The target is a DUF4274 domain-containing protein from Deinococcus, and the sequence used here may cover just one domain of it. The site of interest is a stretch of helices and loops in which many aspartates and glutamates lie among aromatic and aliphatic side chains.

Target sequence: METYARLMIEFLPNAPDDAWLWFACDSNYDGNGQLIKWMIEQPTCPEAAALAIYWYSGAGFYAQYQTREQVPDHSRDQFDVLQSLQQRFLGGFYRKTAVGFDPRNDPTPIGILERPGYDWVAGEPHAESLPAGVKNALAGTQFGVMNMPEGWVEGMPLEINAVVEQEYEDEE

Starting binder, an antibody Fv: VH: QVQLQESGPGLVKPSETLSLTCTVSGFSIGSYYLHWVRQAPGKGLEWLGVINGLGRTAYNTPFTSRLTISVDTSKNQFSLKLSSVTAADTAVYYCARERLRVLDHWGQGTLVTVSS VL: EIVLTQSPDFQSVTPKEKVTITCRASQSVRSFLHWYQQKPDQSPKLLIKHATSLKSGIPSRFSGSGSGTDFTLTINSLEAEDAATYYCQQNFNYSWTFGQGTKLEIK

Computed backbone of the complex, before any changes:
């Protein structure tokens, strides 16, 4: 198990609900797969964090595929993760909390800067075909980069980032 | 060992499309944000844009109408296309890897000259 | 767009002197400000990340300070090998920008 995931798994169960959402919205999804997989398996994961993970993991992009067989081979695992996450979310698996997420008005999308906030549903041509339940806003405190504690990077505490950064430099 | 290497034609005619490929080794490009940065001779660094493993991009505002960045994860490559070039596009072009919001590894750069 | 303005543009320096380079952002970037060194005919090299954190392997004579809009790179005892161009860079809002650069030359 990668070090960042191990440390965050120890951290998140005793952290404020906000911390789950901060990771979901600020993390680098090109390398966070181990922790994301763990988070979405937890019934204690805040509902807003699970919904953010759903959209940040590319649900709108994957909506173009009608069947698993249409998905390129190297992308089928991600498609399966998104289908499982969708089923759990719609089935009420995740915990309701005071944090929120609005798929149609997200001020913090990675790699895309749109105003007033990013609309994940409108951002992909097939995303409107997704179930209504994953397109509805969850009321509560949403993520903003100004809400996250200073010193946190990619949705992780400074201490955890320092350990992770040392490992990457050692691998060079 | 992490490496990035730019490749493509060193000379491009005005009004044509500049096309470069970055080939990476020592890491999977699907796990990182990947950037293009350029530097005109004697000038500073200019960020062009970024792509992630799902093909989502963000471009520097002056380039949004001319720049396309794409990724081929099966070849461990990502590419830059800049259309309608002029002499102002003459520069050394770098590809770079982002981790933890910093560009931790850079290619050695390739000079592209726009000249008739 | 967040503009980064470095000062000075150029400085001729003597070995063992203390050198200070500044970077001012047009609006707050919190601590999302990084410093790169580029020696002649080389690619840029990361020196300092998140305003103050020295990258592993970089000599301790380099340091960074500041937050918000005003940032400083300091070289406490300049060595001849430090002759290079230095760039600040911000990524607070995913619209990445570089400062214009500060060139240091040895007298």
């Amino acid at each position: 198990m990668e070090t960042y995931a191990r440390l965050m798994i120890e951290f998140l169960p005793n952290a404020p609900d906000d911390a789950w959402l901060w990771f979901a919205c600020d993390s680098n999804y090109d390398g966070n797969g181990q922790l994301i997989k763990w988070m979405i398996e937890q019934p204690t994961c805040p509902e807003a964090a699970a919904l953010a993970i759903y959209w940040y993991s590319g649900a709108g992009f994957y909506a173009q595929y009608q069947t698993r067989e249409q998905v390129p081979d190297h992308s089928r695992d991600q498609f399966d993760v998104l289908q499982s996450l969708q089923q759990r979310f719609l089935g009420g698996f995740y915990r309701k909390t005071a944090v929120g997420f609005d798929p149609r008005n997200d001020p913090t999308p990675i790699g895309i800067l749109e105003r007033p906030g990013y609309d994940w549903v409108a951002g992909e041509p097939h995303a409107e075909s997704l179930p209504a339940g994953v397109k509805n806003a969850l009321a509560g405190t949403q993520f903003g980069v100004m809400n996250m504690p200073e010193g946190w990077v990619e949705g992780m505490p400074l201490e955890i980032n320092a350990v992770v950064e040392q490992e990457y430099e050692d691998e060079e | 060992q992490v490496q990035l290497q730019e490749s493509g034609p060193g000379l491009v005619k005005p009004s044509e499309t500049l096309s470069l490929t970055c080939t990476v080794s020592g890491f999977s490009i699907g796990s990182y944000y990947l950037h293009w940065v350029r530097q005109a001779p004697g000038k500073g660094l200019e960020w062009l844009g970024v792509i992630n493993g799902l093909g989502r991009t963000a471009y520097n505002t002056p380039f949004t109408s001319r720049l396309t960045i794409s990724v081929d994860t099966s070849k461990n490559q990502f590419s830059l296309k800049l259309s309608s070039v002029t002499a102002a596009d003459t520069a050394v072009y770098y590809c770079a890897r982002e981790r933890l919001r910093v560009l931790d590894h850079w290619g050695q750069g390739t000079l592209v000259t726009v000249s008739s | 767009e967040i503009v980064l303005t470095q000062s000075p543009d150029f400085q001729s320096v003597t070995p063992k002197e203390k050198v200070t380079i500044t970077c001012r952002a047009s609006q707050s970037v919190r601590s999302f400000l990084h410093w790169y060194q580029q020696k002649p005919d080389q690619s840029p090299k990361l020196l300092i990340k998140h305003a103050t954190s020295l990258k592993s392997g970089i000599p301790s004579r380099f340091s960074g300070s500041g937050s918000g809009t005003d940032f400083t790179l300091t070289i406490n005892s300049l060595e001849a090998e430090d002759a290079a161009t230095y760039y600040c860079q911000q990524n607070f809002n995913y619209s990445w920008t570089f400062g214009q650069g500060t060139k240091l030359e040895i007298k």

Binder residues are labelled HC (heavy chain) or LC (light chain) and numbered sequentially along each chain, not by an antibody scheme. Each mutant is built on the incumbent, the best design so far, and compared with it. Every structure and binding outcome here is predicted by computation, and none is measured. The starting design has no reliably placed pose on the target, so its contacts are unknown.

## Mutant 1: HC positions 30 and 56

HC Gly30→Lys + HC Arg56→Phe ranks lower than the starting design. CDR-H1 trades a flexible glycine for a long cation, while CDR-H2 trades a cation for an aromatic ring. Neither design docks convincingly, and the effects of the two substitutions cannot be separated.

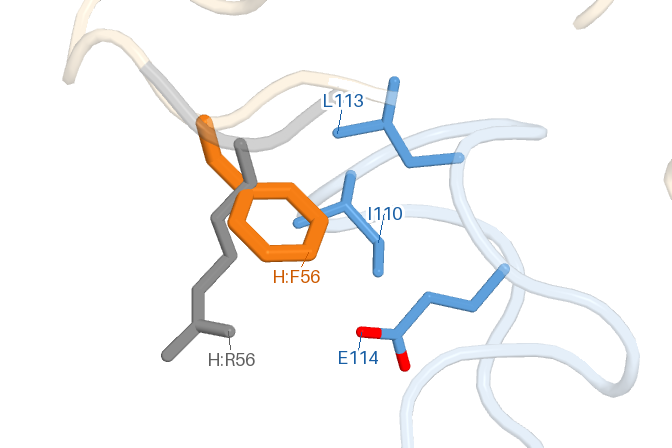
HC Arg56→Phe near target Ile110, Leu113 and Glu114, with the old binder laid onto the new pose, the old side chain gray, the new one orange and target residues blue. Each close-up shows one of several predicted models, with close polar atoms joined by dashes; the description keeps to bonds found in a majority of the models.

## Mutant 2: HC position 31

With HC Ser31→Lys, computed binding goes down. A positive charge in CDR-H1 might seem suited to an acidic target, but a salt bridge needs a partner in the right place, and no trustworthy pose shows one.

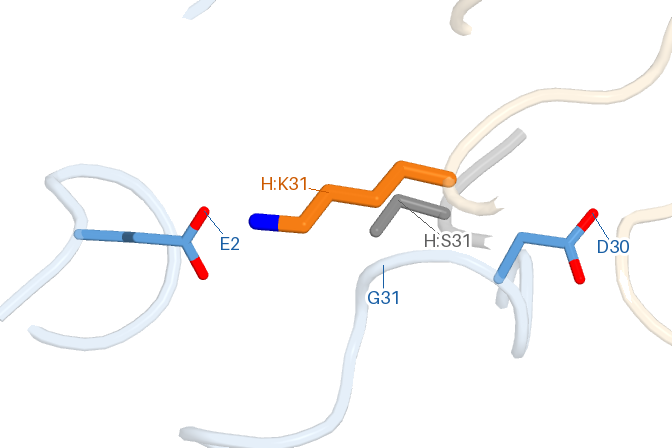
HC Ser31→Lys with target Glu2, Asp30 and Gly31.

## Mutant 3: LC position 30

LC Arg30→Lys is predicted to be deleterious. This CDR-L1 substitution keeps the charge but replaces the guanidinium group with an amine, which can donate fewer hydrogen bonds. Charge alone may therefore be insufficient here, although the pose remains uncertain.

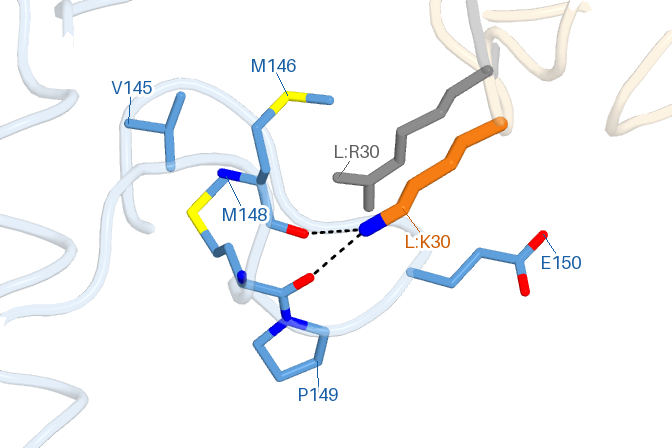
LC Arg30→Lys with target Val145, Met146, Met148 and Glu150.

## Mutant 4: HC positions 30 and 57

HC Gly30→Lys + HC Thr57→Ile gives a predicted loss. The CDR-H2 change keeps a branched side chain but removes its hydroxyl, and there are no dependable contacts to interpret. Both mutants carrying HC Lys30 rank lower, yet neither tests it alone.

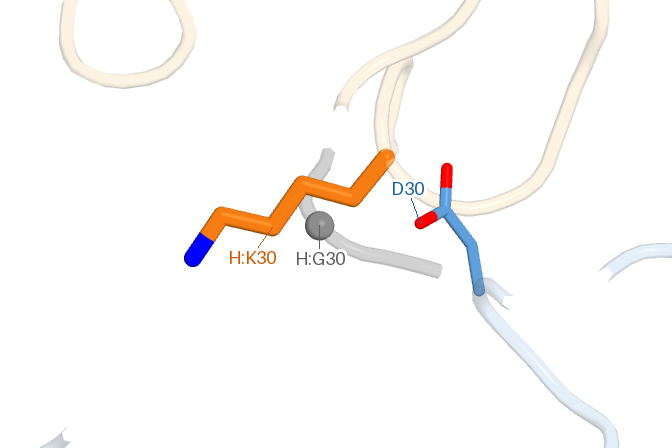
HC Gly30→Lys with target Asp30.

## Mutant 5: LC position 30

Predicted affinity is lower with LC Arg30→Tyr. Tyrosine can still donate a hydrogen bond, but it is neutral and stiffer than arginine. With the complex unresolved, either difference could be responsible.

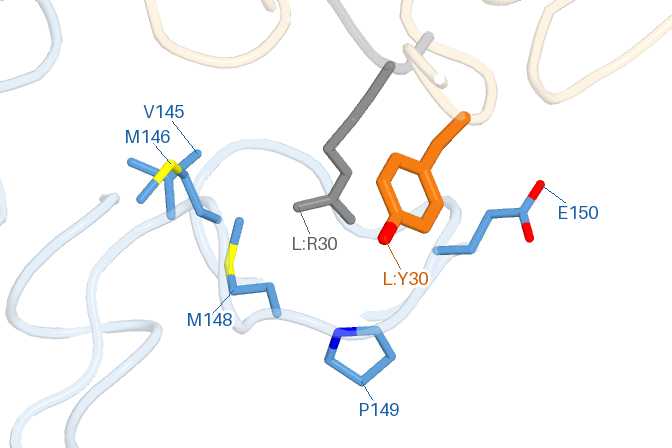
LC Arg30→Tyr with target Val145, Met146, Met148 and Glu150.

## Mutant 6: HC positions 56 and 100

HC Arg56→Asn + HC Leu100→Glu ranks below the incumbent. CDR-H2 loses a positive charge, and CDR-H3 exchanges a hydrophobic side chain for a negative one. Repulsion from the acidic target is plausible, but no settled pose supports that inference.

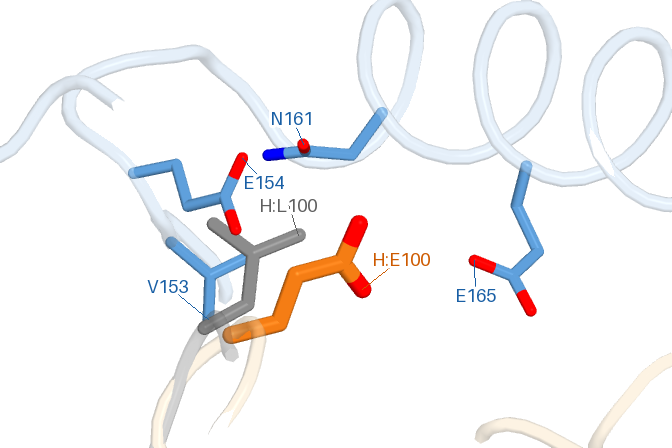
HC Leu100→Glu with target Val153, Glu154, Asn161 and Glu165, the old binder laid onto the new pose.

## Mutant 7: HC position 56

For HC Arg56→Glu, the result is a predicted loss. This reverses a charge in CDR-H2, and the binder's placement stays doubtful. Every mutant that replaces this arginine ranks lower, suggesting that it is useful, though only this one isolates the position.

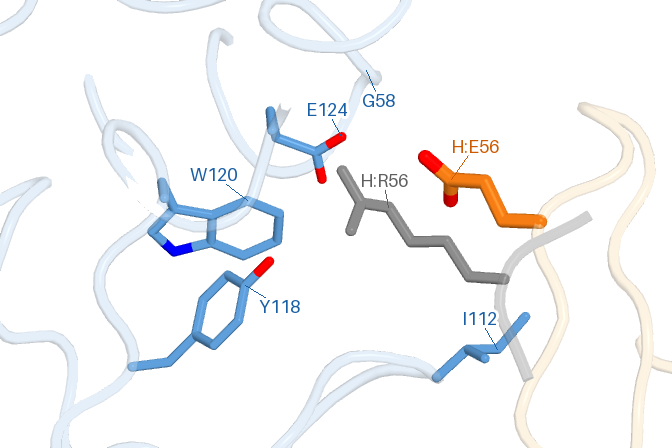
HC Arg56→Glu with target Gly58, Ile112, Tyr118, Trp120 and Glu124.

## Mutant 8: LC position 30

LC Arg30→Phe sends computed binding down, again without a credible pose. Lysine, tyrosine and phenylalanine all fall short here, which suggests a preference for arginine's combination of reach, charge and hydrogen-bond donors.

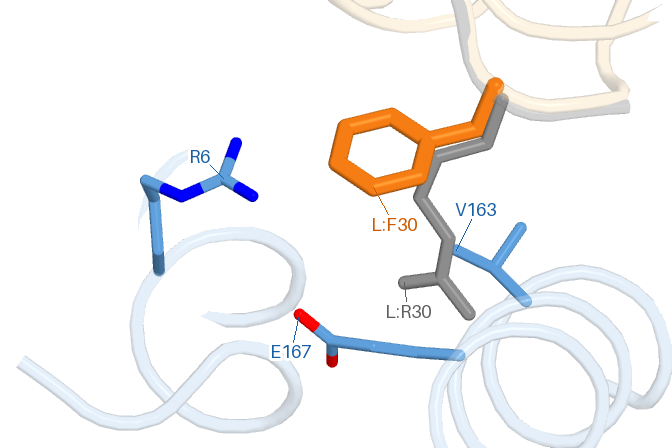
LC Arg30→Phe with target Arg6, Val163 and Glu167, the old binder laid onto the new pose.

## Mutant 9: HC positions 31 and 33

HC Ser31→Leu + HC Tyr33→Phe is predicted to be deleterious. Each substitution removes a hydroxyl from CDR-H1 and makes the loop more hydrophobic. A lost hydrogen bond is one possible cause, but the docking is too uncertain to say, and neither change can be singled out.

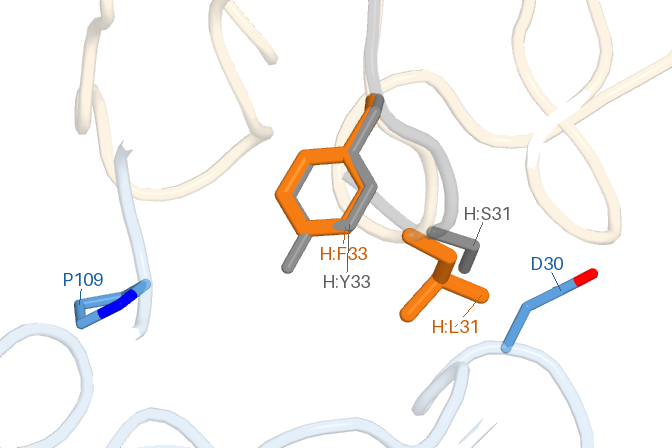
HC Ser31→Leu + HC Tyr33→Phe with target Asp30 and Pro109, the old binder laid onto the new pose.

## Mutant 10: LC position 94

LC Tyr94→Asp lowers predicted affinity. CDR-L3 gives up a broad ring for a small acid, which may suit an acidic surface poorly, though no reliable contacts are available. The starting design is still the incumbent.

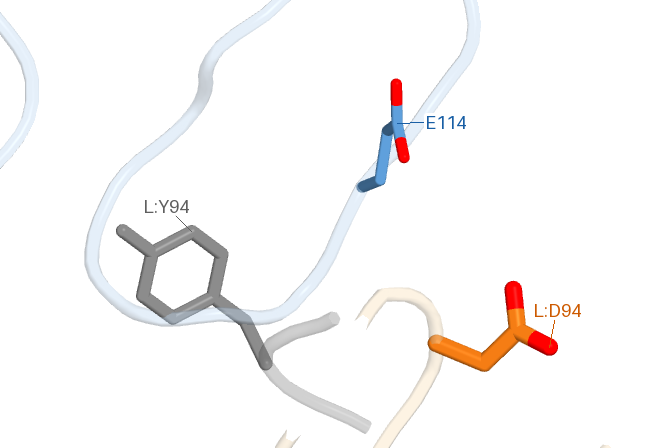
LC Tyr94→Asp with target Glu114, the old binder laid onto the new pose.

## Mutant 11: HC position 52

HC Asn52→Asp ranks far higher and becomes the incumbent. The binder now adopts a well-defined pose, in which this CDR-H2 aspartate lies close to target Asp30. Like charges should repel, so that contact does not explain the gain. Aspartate has nearly the shape of asparagine and might favor a different loop conformation, but this is conjecture.

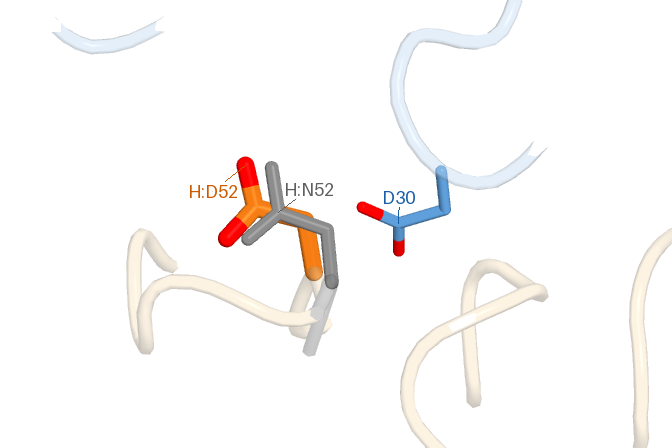
HC Asn52→Asp with target Asp30.

## Mutant 12: LC positions 31 and 56

With LC Ser31→Phe + LC Ser56→Tyr, computed binding goes down. In the incumbent, LC Ser31 of CDR-L1 hydrogen-bonds to target Glu150. Phenylalanine gives up that bond and instead lies against target Glu150, Gly151 and Trp152.

In CDR-L2, LC Ser56 touches target Glu169 and makes a backbone hydrogen bond to it, whereas tyrosine keeps only the packing. The salt bridge from framework residue LC Lys49 to the same glutamate also disappears. The added aromatic surface apparently fails to repay these polar losses, although the cost cannot be assigned to either substitution.

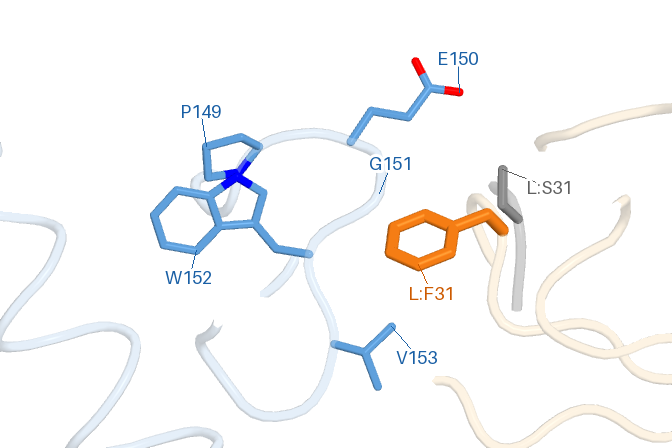
LC Ser31→Phe with target Pro149, Glu150, Gly151, Trp152 and Val153.

## Mutant 13: HC positions 101 and 105

HC Arg101→Val + HC His105→Ser produces a large predicted loss. In the incumbent's CDR-H3, HC Arg101 forms a salt bridge with target Asp26 and rests against target Val153, while HC His105 hydrogen-bonds to target Glu172. The mutant no longer has a dependable pose. Valine cannot form a salt bridge and serine has less reach than histidine, so the pair probably removes at least one important anchor.

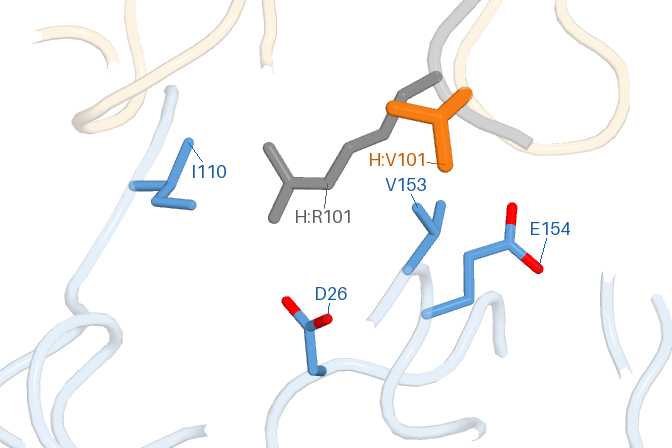
HC Arg101→Val with target Asp26, Ile110, Val153 and Glu154, the mutant laid onto the incumbent's pose.

## Mutant 14: HC position 53

HC Gly53→Ser is predicted to be beneficial and is carried forward with HC Asp52. The CDR-H2 glycine makes a backbone hydrogen bond to target Asp30. Serine keeps it and adds one through its hydroxyl, a small donor well suited to a carboxylate.

The interface also shifts elsewhere. HC Arg99 gains a salt bridge with target Glu154, a hydrogen bond to target Asn32 and packing against target Gly31. HC Glu98 no longer sits near the like-charged target Glu154, while LC Phe32 loses contact with target Val145. The gain may thus reflect both the new local bond and better charge pairing in CDR-H3.

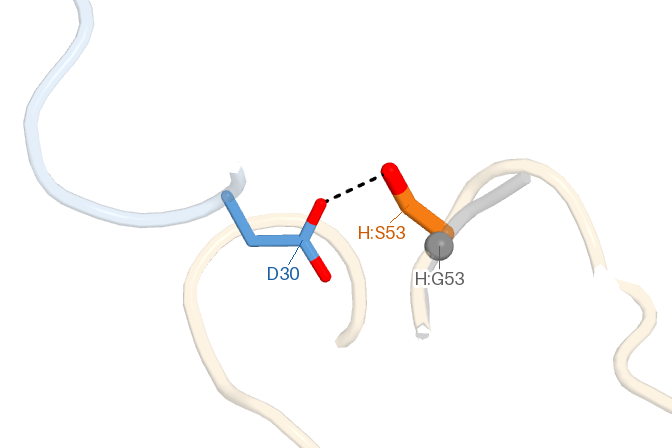
HC Gly53→Ser with target Asp30.

## Mutant 15: HC positions 31 and 100

Predicted affinity is higher with HC Ser31→Leu + HC Leu100→Tyr, and both substitutions are kept. HC position 31 only grazes target Asp30 and Gly31, whether it holds serine or leucine. In CDR-H3, HC Leu100 packs against target Val153, Glu154, Glu165 and Tyr168, with a backbone hydrogen bond to Glu154. Tyrosine retains all of this except the Val153 contact and extends to target Met156 and Val164.

Target Tyr168 also gains packing from HC Tyr32 and hydrogen bonds from HC Arg97 and HC Asp104, while target Ile112 loses contact with HC Tyr33, HC Val50 and HC Asp52. The larger ring at HC position 100, covering a partly hydrophobic patch, is a plausible source of the gain, but neither substitution is tested alone.

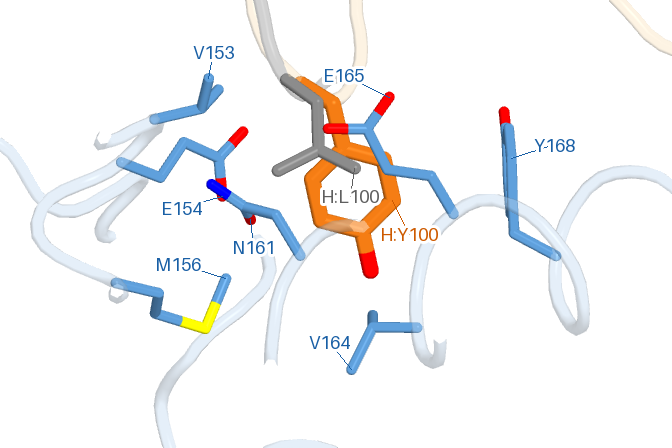
HC Leu100→Tyr with target Val153, Glu154, Met156, Val164, Glu165 and Tyr168.

## The resulting design

The best design overall is mutant 15, which carries HC Ser31→Leu + HC Asn52→Asp + HC Gly53→Ser + HC Leu100→Tyr. It ranks far higher than the start, and its interface is predicted with confidence.

Final sequence: VH: QVQLQESGPGLVKPSETLSLTCTVSGFSIGLYYLHWVRQAPGKGLEWLGVIDSLGRTAYNTPFTSRLTISVDTSKNQFSLKLSSVTAADTAVYYCARERYRVLDHWGQGTLVTVSS VL: EIVLTQSPDFQSVTPKEKVTITCRASQSVRSFLHWYQQKPDQSPKLLIKHATSLKSGIPSRFSGSGSGTDFTLTINSLEAEDAATYYCQQNFNYSWTFGQGTKLEIK

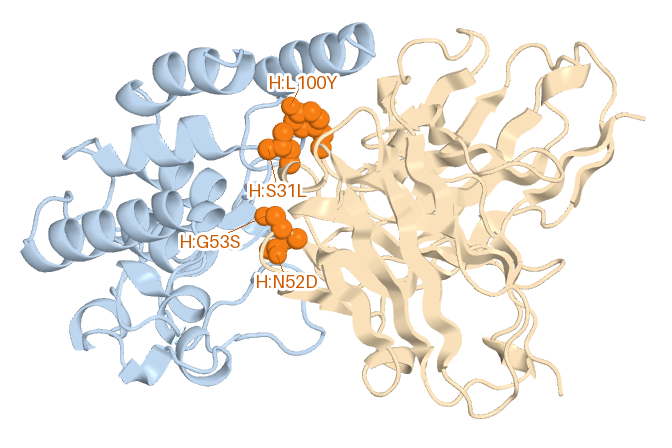
The whole final complex, with the target pale blue, the binder pale orange and side chains that differ from the start as orange spheres.

## What this target wants

The predictions favor cations and hydrogen-bond donors placed to meet the target's acids. CDR-H3 carries much of the interface: HC Arg97, HC Arg99 and HC Arg101 pair with target Glu172, Glu154 and Asp26, respectively, and HC His105 also bonds to target Glu172. LC Lys49 bridges target Glu165 and Glu169, while the small LC Ser31 and LC Ser56 bond to target Glu150 and Glu169. LC Arg30 bonds to the backbone of target Val145, Met146 and Met148, and HC Arg56 to that of target Tyr56, which may explain why mutants replacing them rank lower.

In CDR-H2, the predictions prefer aspartate at HC position 52 and a small hydroxyl at HC position 53. Aromatic bulk is accommodated at HC position 100, beside target Met156, Val164 and Tyr168.

They disfavor replacing LC Arg30 or HC Arg56, shortening HC Arg101 and HC His105 together, and exchanging both LC Ser31 and LC Ser56 for rings. Net charge alone is a poor guide on this acidic surface: a lysine at HC position 31 lowers computed binding, whereas an aspartate at HC position 52 raises it greatly.